# Design review: a minibinder for a LuxR family transcriptional regulator

The target was a LuxR family transcriptional regulator from Sphingomonadales.

Target sequence: MCACIFAQGWHKPAMVMKSTAFAALLALSSPAMADEPAPTPAEAQFAQILGWEGRWQVAETDALQIVFEVTARGKTVVERWETASGLHSITVYHLDADSVIATHYCPQGNQPRLQSVAGDGSVIAFEFRDITGLDEGESHQFALSYTVREDGSLLRSEVYRSAEGEGEPGSYTLMRAPESGS

Starting minibinder: MTEKEARKLAESLKVLATHFIKVKGHKPSAVKDLVLDILTKYLDTGLLRKSLKEVEKHIDEVAA

Computed backbone of the complex, before any changes:
Amino acid sequence: MCACIFAQGWHKPAMVMKSTAFAALLALSSPAMADEPAPTPAEAQFAQILGWEGRWQVAETDALQIVFEVTARGKTVVERWETASGLHSITVYHLDADSVIATHYCPQGNQPRLQSVAGDGSVIAFEFRDITGLDEGESHQFALSYTVREDGSLLRSEVYRSAEGEGEPGSYTLMRAPESGS
Amino acid sequence: MTEKEARKLAESLKVLATHFIKVKGHKPSAVKDLVLDILTKYLDTGLLRKSLKEVEKHIDEVAA
Repeated sequence: MCACIFAQGWHKPAMVMKSTAFAALLALSSPAMADEPAPTPAEAQFAQILGWEGRWQVAETDALQIVFEVTARGKTVVERWETASGLHSITVYHLDADSVIATHYCPQGNQPRLQSVAGDGSVIAFEFRDITGLDEGESHQFALSYTVREDGSLLRSEVYRSAEGEGEPGSYTLMRAPESGS
Repeated sequence: MTEKEARKLAESLKVLATHFIKVKGHKPSAVKDLVLDILTKYLDTGLLRKSLKEVEKHIDEVAA
């Protein structure tokens, strides 16, 4: 006659959690139980950027390669612009609340910060947020987007702004370079 | 470096320079400095001097 007390004290929380949690985790091959909710749009965008780690050739010119470097224990991605003379400039990506922040370290000496907009597809778009180091007469990055194409290439598009207005939009097509060993 | 290789490098640098001028709005003098820095890794002949002058002319034209 103590089945109710025994059932409440034991059979639901402990037994169900031991059996169901382990079985569901193993059976589904999914870590998305109660302890790992679905990623936010920004988290999904940052995960895509993390996946770009490595060296990319630029279809439009052999004079530039773009390298995504993961650092800070996976919390930061550094987009390196590399030429034959070495590292030219970087853009640094990290999560902040509901967006990914992209900070460009321009050779002009300014640091525009852009933030990602909510998206649901193959495009990651950033809009201008604020800037440090802007001197009079300088242009600065104002918009940036990446389109992930079905063949695995990336279309990198950007717009700069100055006191004269927006410059021409420009794009590079990024294709993974063969790994030459590390 | 062959003449063909020097011309290919100049064309690649003109594409890069056009992006920096037209898209990024960098000053022509800064873009010429970038091009010179890249070319110093290949310095050996008059062909590279020709490539430098060609790219500098292109920068002036697109910045006009």

All structures and binding effects described here were computed, not measured.

## L16T

In the starting design, which served as the parent, Leu16 of the binder's first helix packed against target Leu64. L16T was expected to leave the stability of the complex essentially unchanged. The threonine gave up that packing and hydrogen-bonded to target Thr61, while binder Ser12 and Leu13 made new contacts along the same loop. These gains probably offset the lost hydrophobic contact.

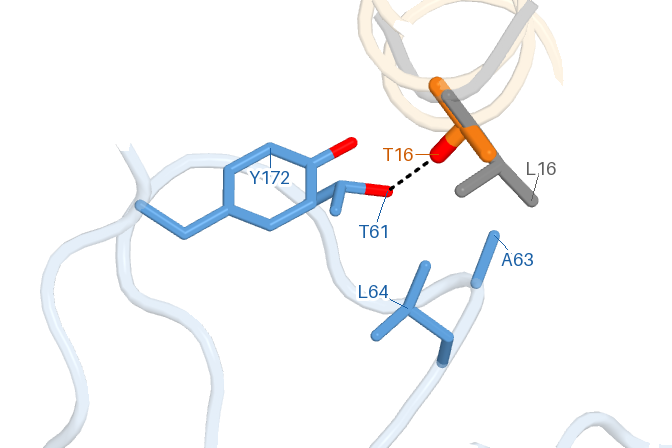
L16T beside target Thr61, Ala63, Leu64 and Tyr172, with the old side chain in gray, the new one in orange and target residues in blue. Each close-up shows one of several predicted models, with close polar atoms joined by dashes; some don't hold up in repeat predictions, and the text doesn't count them.

## L16N

Binder Leu16, the partner of target Leu64, next became asparagine. Set against the parent, this variant was a roughly equivalent binder in the predictions. The amide hydrogen-bonded to target Thr61 and Tyr172, but binder Lys22 lost its hold on target Glu168. The site appeared to accept a compact polar side chain without rewarding it.

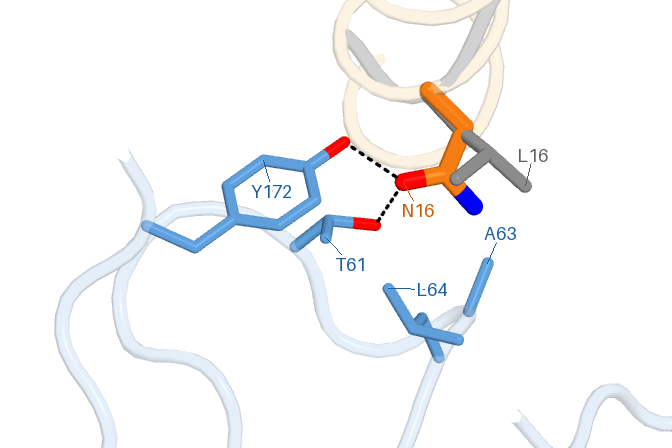
L16N with target Thr61, Ala63, Leu64 and Tyr172.

## F20M+Y42W

Binder Phe20, in the first helix, rested on target Trp81 and His88, while Tyr42, in the second, only grazed target Ala84. For predicted binding, F20M+Y42W was about neutral. Met20 kept both of the phenylalanine's partners, and Trp42 lay against target Ala63 and Ala84. A flexible hydrophobic chain seemed able to stand in for the ring at position 20, although opposing effects of the two mutations could have cancelled.

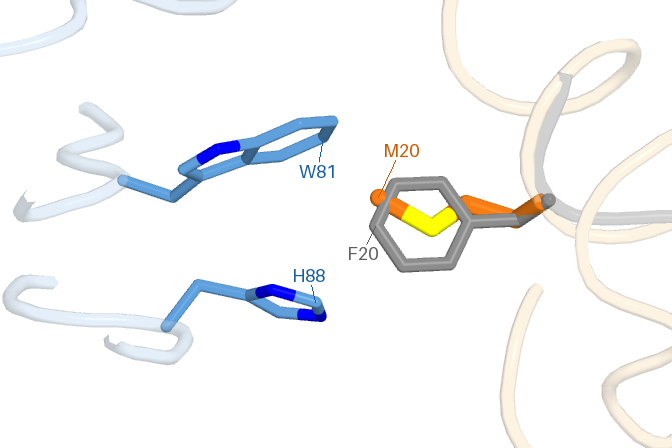
F20M with target Trp81 and His88.

## L16W+V23A

These mutations replaced binder Leu16, next to target Leu64, and binder Val23, which covered target Pro169 and Gly170. Together they were expected to weaken the complex severely. Trp16 spread across target Ala63, Leu64, Trp81, Thr83 and His88, whereas Ala23 made only glancing contacts, and binder Lys22 lost its backbone hydrogen bond with target Glu168. The indole may have crowded the helix, or the alanine may have left a gap; the variant did not separate the two.

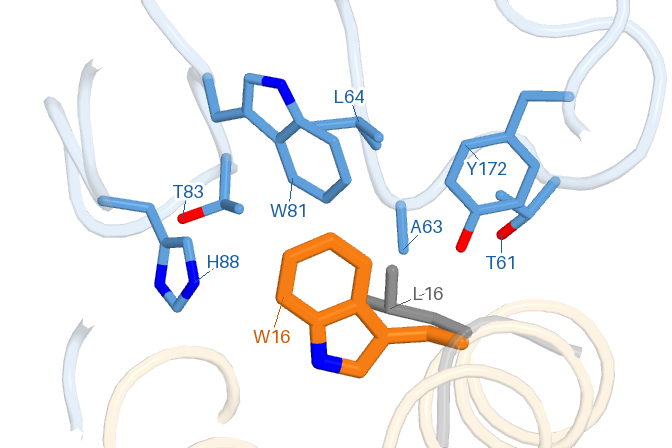
L16W with the surrounding target residues, including Leu64, Trp81, Thr83 and His88.

## H26F

His26, in the loop between the binder's helices, packed on target Pro107 and Gln108 and hydrogen-bonded to the latter. The H26F variant was modelled to bind about as well as the parent. Phenylalanine kept the packing and extended it to target Cys106, plausibly making up for the hydrogen bond it could not form.

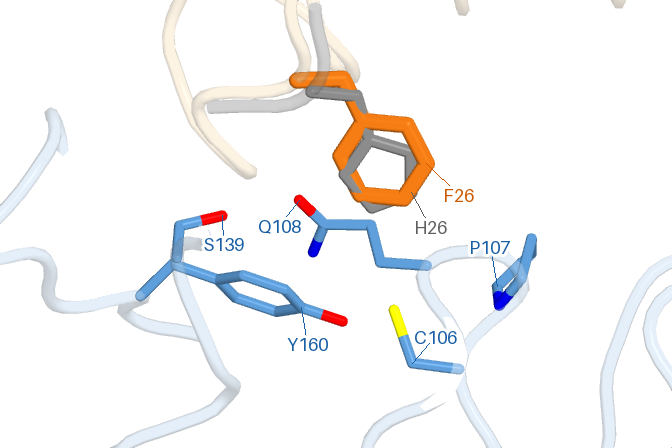
H26F near target Cys106, Pro107 and Gln108.

## L16H

Here histidine replaced binder Leu16, which lay against target Leu64. For computed binding, the mutation was strongly detrimental. His16 packed on target Leu64 and Trp81 and hydrogen-bonded to Tyr172, yet the backbone bond between binder Lys22 and target Glu168 disappeared. That bond was also lost with the harmless L16N, so the contacts did not explain the penalty. As threonine and asparagine were tolerated, the likelier problem was fitting a rigid ring here, consistent with the tryptophan-containing variant.

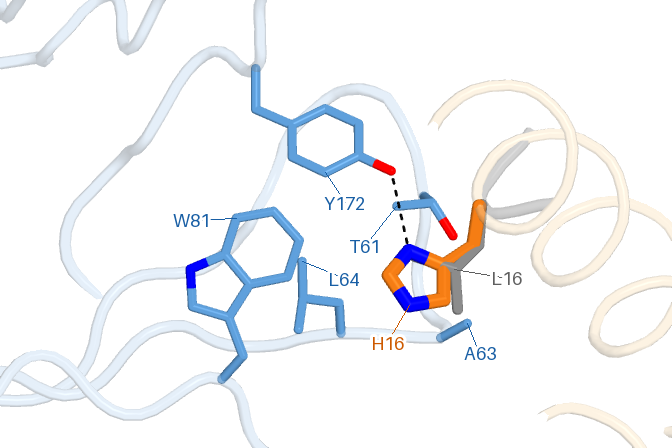
L16H with target Thr61, Ala63, Leu64, Trp81 and Tyr172.

## V23F

Val23, near the end of the binder's first helix, sat on target Pro169 and Gly170. V23F was expected to make little difference to the complex. The ring kept those partners and reached target Glu168, which binder Lys22 no longer contacted. The larger side chain seemed to take over a neighbor's contact, with no net gain.

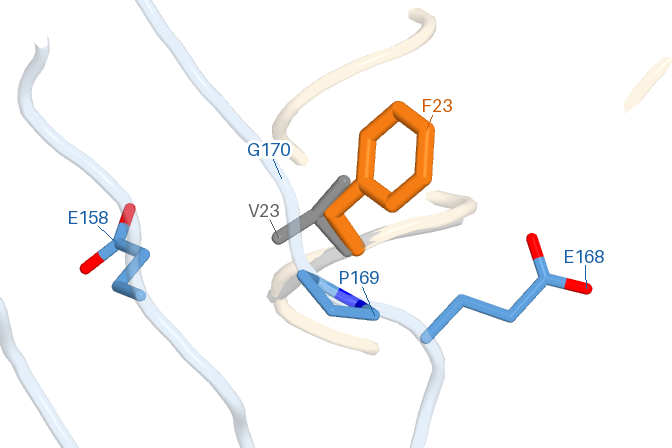
V23F with target Glu158, Glu168, Pro169 and Gly170.

## L13Y+K24V

In the binder's first helix, Leu13 brushed target Ala63. Lys24 packed on target Trp81 and Tyr160, formed a salt bridge with Glu158, hydrogen-bonded to Tyr160 and, through its backbone, to Ser139, and lay near the like-charged Arg156. The L13Y+K24V variant was predicted to be a weaker binder than the parent.

Tyr13 settled on target Ala63. Val24 retained the Ser139 bond and Tyr160 packing but lost Glu158, and binder Phe20 came away from target Trp81. Leaving the target's carboxylate without this polar partner was a plausible cost, though the tyrosine could also have contributed.

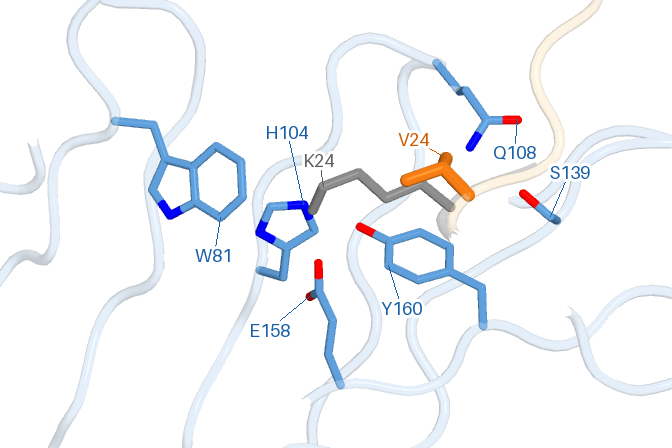
K24V with nearby target residues, including Trp81, Ser139, Glu158 and Tyr160.

## K22D

Lys22, in the binder's first helix, packed against target Glu168, and their backbones shared a hydrogen bond. For modelled binding, K22D was close to neutral. Asp22 made no lasting contact with the target, as might be expected of an acid beside a glutamate, and binder Val23 slipped off target Pro169. This edge of the interface apparently contributed little.

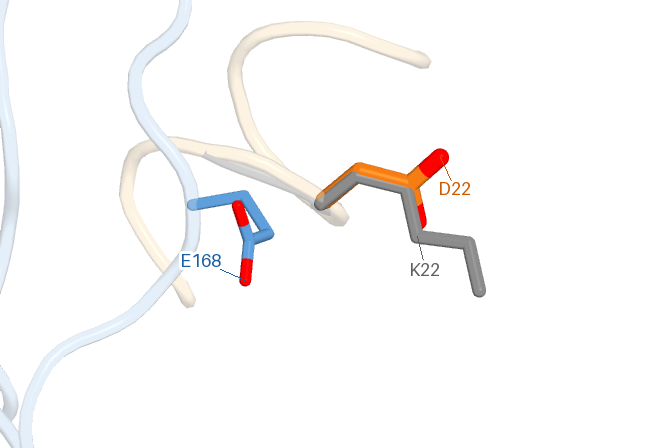
K22D and target Glu168.

## L13K

Binder Leu13, in light contact with target Ala63, became lysine. The mutation was expected to weaken the complex. Lys13 only skimmed target Thr61 and Ala63, but in the binder's second helix Ile38 left target Thr83 and Lys41 left Ser85. The leucine may have helped position the two helices, a role that would also fit the decline with L13Y+K24V.

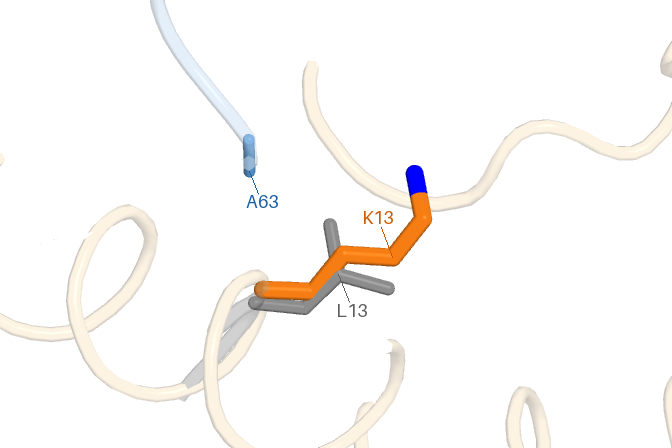
L13K and target Ala63.

## K24H

Histidine replaced binder Lys24, which was salt-bridged to target Glu158 and lay among Trp81, Arg156 and Tyr160. Compared with the parent, K24H was computed to be a similar binder. The imidazole packed on target Trp81, Glu158 and Tyr160, hydrogen-bonded to Glu158 and kept the backbone bond to Ser139. A hydrogen bond therefore seemed an adequate substitute for the salt bridge.

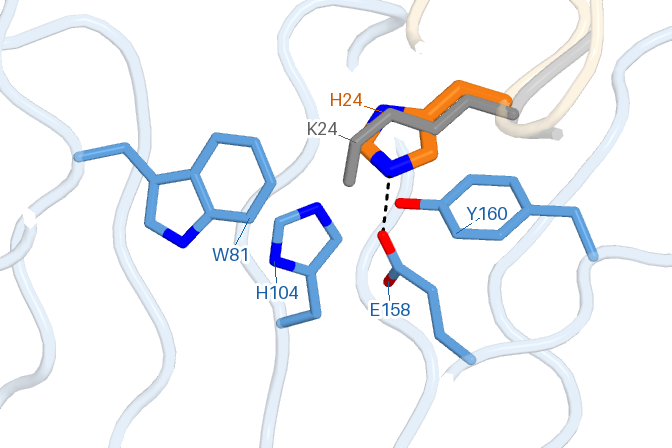
K24H with target Trp81, His104, Glu158 and Tyr160.

## K41R

Lys41, in the binder's second helix, leaned on target Ala84 and Ser85. For predicted binding, K41R was effectively neutral. Arginine packed against the same residues and formed no new polar bond, suggesting that either long basic side chain could cover this loop.

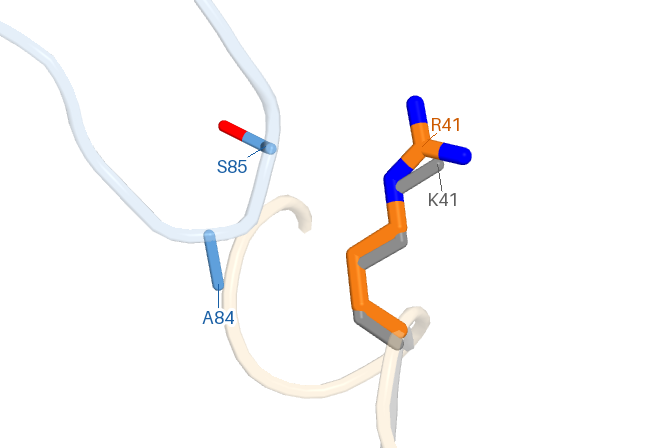
K41R with target Ala84 and Ser85.

## K24Q

This mutation put glutamine in place of binder Lys24, whose charge sat close to both target Glu158 and Arg156. K24Q was expected to strengthen the complex, and the variant became the new parent.

Gln24 hydrogen-bonded to target Glu158, packed on Tyr160 and preserved the backbone bond to Ser139, while binder His19 gained packing on target Trp81. The neutral amide probably satisfied the carboxylate without repelling Arg156. Histidine had made similar contacts with no gain, so glutamine's slimmer, more flexible shape may have mattered too.

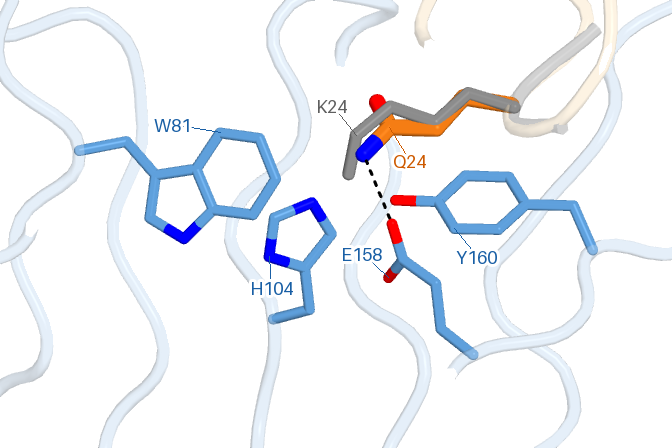
K24Q with target Trp81, His104, Glu158 and Tyr160.

## H19Y

In the K24Q parent, His19 of the binder's first helix packed on target Trp81, Glu158, Gly170 and Tyr172 and hydrogen-bonded to Glu158. The H19Y variant was predicted to bind on a par with that parent. Tyrosine reproduced all these interactions and also touched target Ser171. Either ring, offering a flat face and a hydrogen-bond donor, appeared to suit this patch of the target's strands.

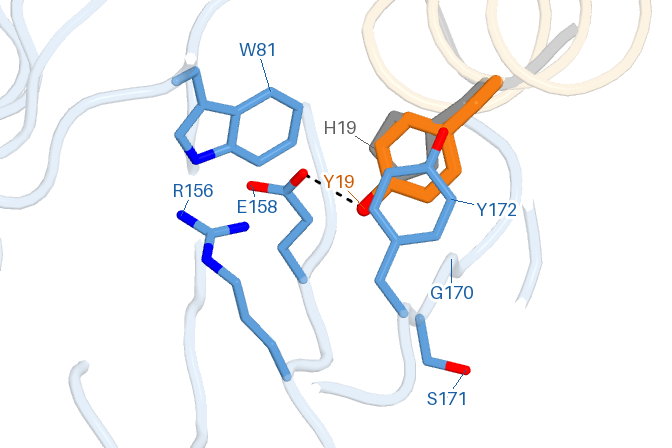
H19Y with nearby target residues, including Trp81, Glu158, Gly170, Ser171 and Tyr172.

## H26E+L36K

Binder His26 now packed on target Pro107 and Gln108 without a hydrogen bond, and Leu36, in the second helix, had no persistent target contact. For computed binding, H26E+L36K was beneficial, and both mutations were carried forward with K24Q.

Glu26 stayed on target Pro107 and hydrogen-bonded to His88, while Lys36 remained clear of the target. Hydrogen bonds also appeared from binder Ser12 to the backbone of target Asp62, from the backbone of binder Gln24 to target Gln108, and from binder Asp37 to target Ser85. Binder Leu34 and Ile38 lost their packing on target His88 and Thr83, respectively. Pairing a carboxylate with His88 was a plausible source of the gain, but an indirect effect of Lys36 could not be excluded.

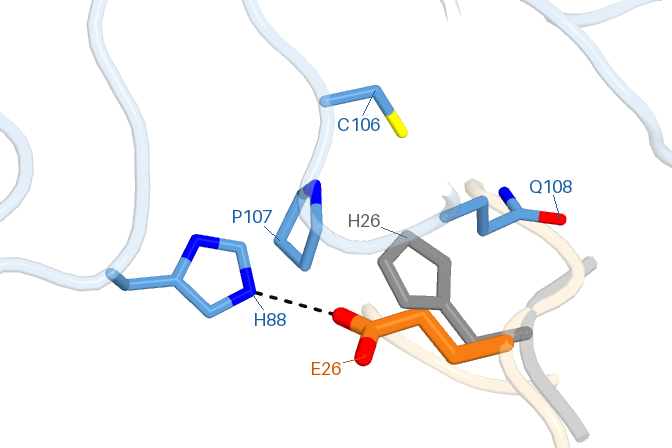
H26E with target His88, Cys106, Pro107 and Gln108.

## H19Y+T40A

In the new parent, binder His19 still lay on target Trp81, Gly170 and Tyr172 and bonded to Glu158, while Thr40, in the second helix, did not engage the target. H19Y+T40A was expected to weaken the complex. Tyr19 again kept the histidine's contacts and added target Ser171, and Ala40 stayed out of the interface. However, binder Asp37 lost target Ser85, and binder Ile38 traded target Ala84 for Thr83. The earlier neutrality of H19Y hinted that T40A shifted the second helix, but that comparison involved a different parent.

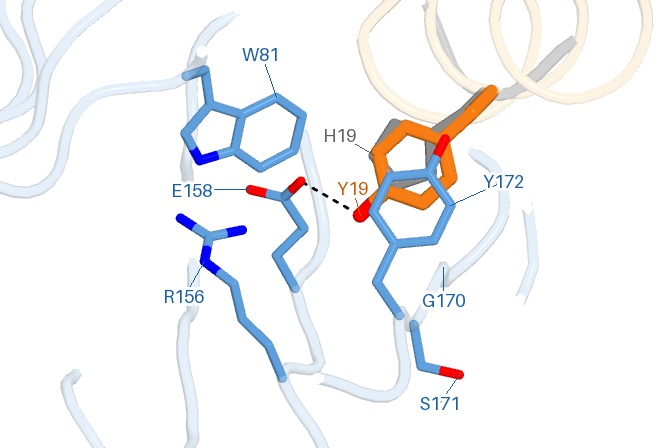
H19Y with target Trp81, Arg156, Glu158, Gly170, Ser171 and Tyr172.

## The final design

The best design overall carried K24Q+H26E+L36K. It was predicted to bind better than the starting design, with a confidently modelled interface.

Final sequence: MTEKEARKLAESLKVLATHFIKVQGEKPSAVKDLVKDILTKYLDTGLLRKSLKEVEKHIDEVAA

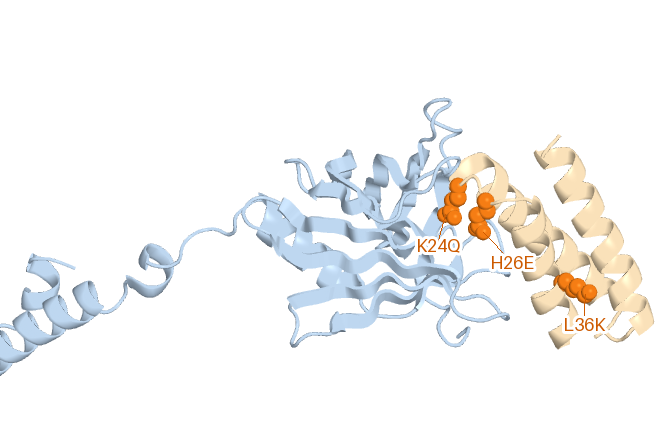
The final complex, with the target in pale blue, the binder in pale orange and the side chains that differ from the start as orange spheres.

## What the predictions favored

The binder's first helix carried most of the interface. At position 24, the predictions favored glutamine, a neutral hydrogen-bond donor for target Glu158, over lysine or histidine. Position 19 suited a ring that could also bond to Glu158, and position 20 a hydrophobic side chain against target Trp81 and His88. Valine or phenylalanine at 23 covered target Pro169 and Gly170, and position 16 accepted leucine or a compact polar residue. Binder Lys8, Ser12 and Val15 held the target loop from Glu60 to Asp62, though they were never varied.

Beyond that helix, the predictions favored Glu26 facing target His88, tested only alongside Lys36. Binder Asp37, Ile38, Lys41 and Tyr42 covered the target's Ala84–Ser85 loop, with arginine serving equally at 41.

The clearest things to avoid were a ring at position 16 and lysine in place of Leu13. Ala23, Val24, Tyr13 and Ala40 were suspect, but each appeared only in a double mutant. Added contacts alone were a poor guide: larger side chains often touched more of the target without improving predicted binding.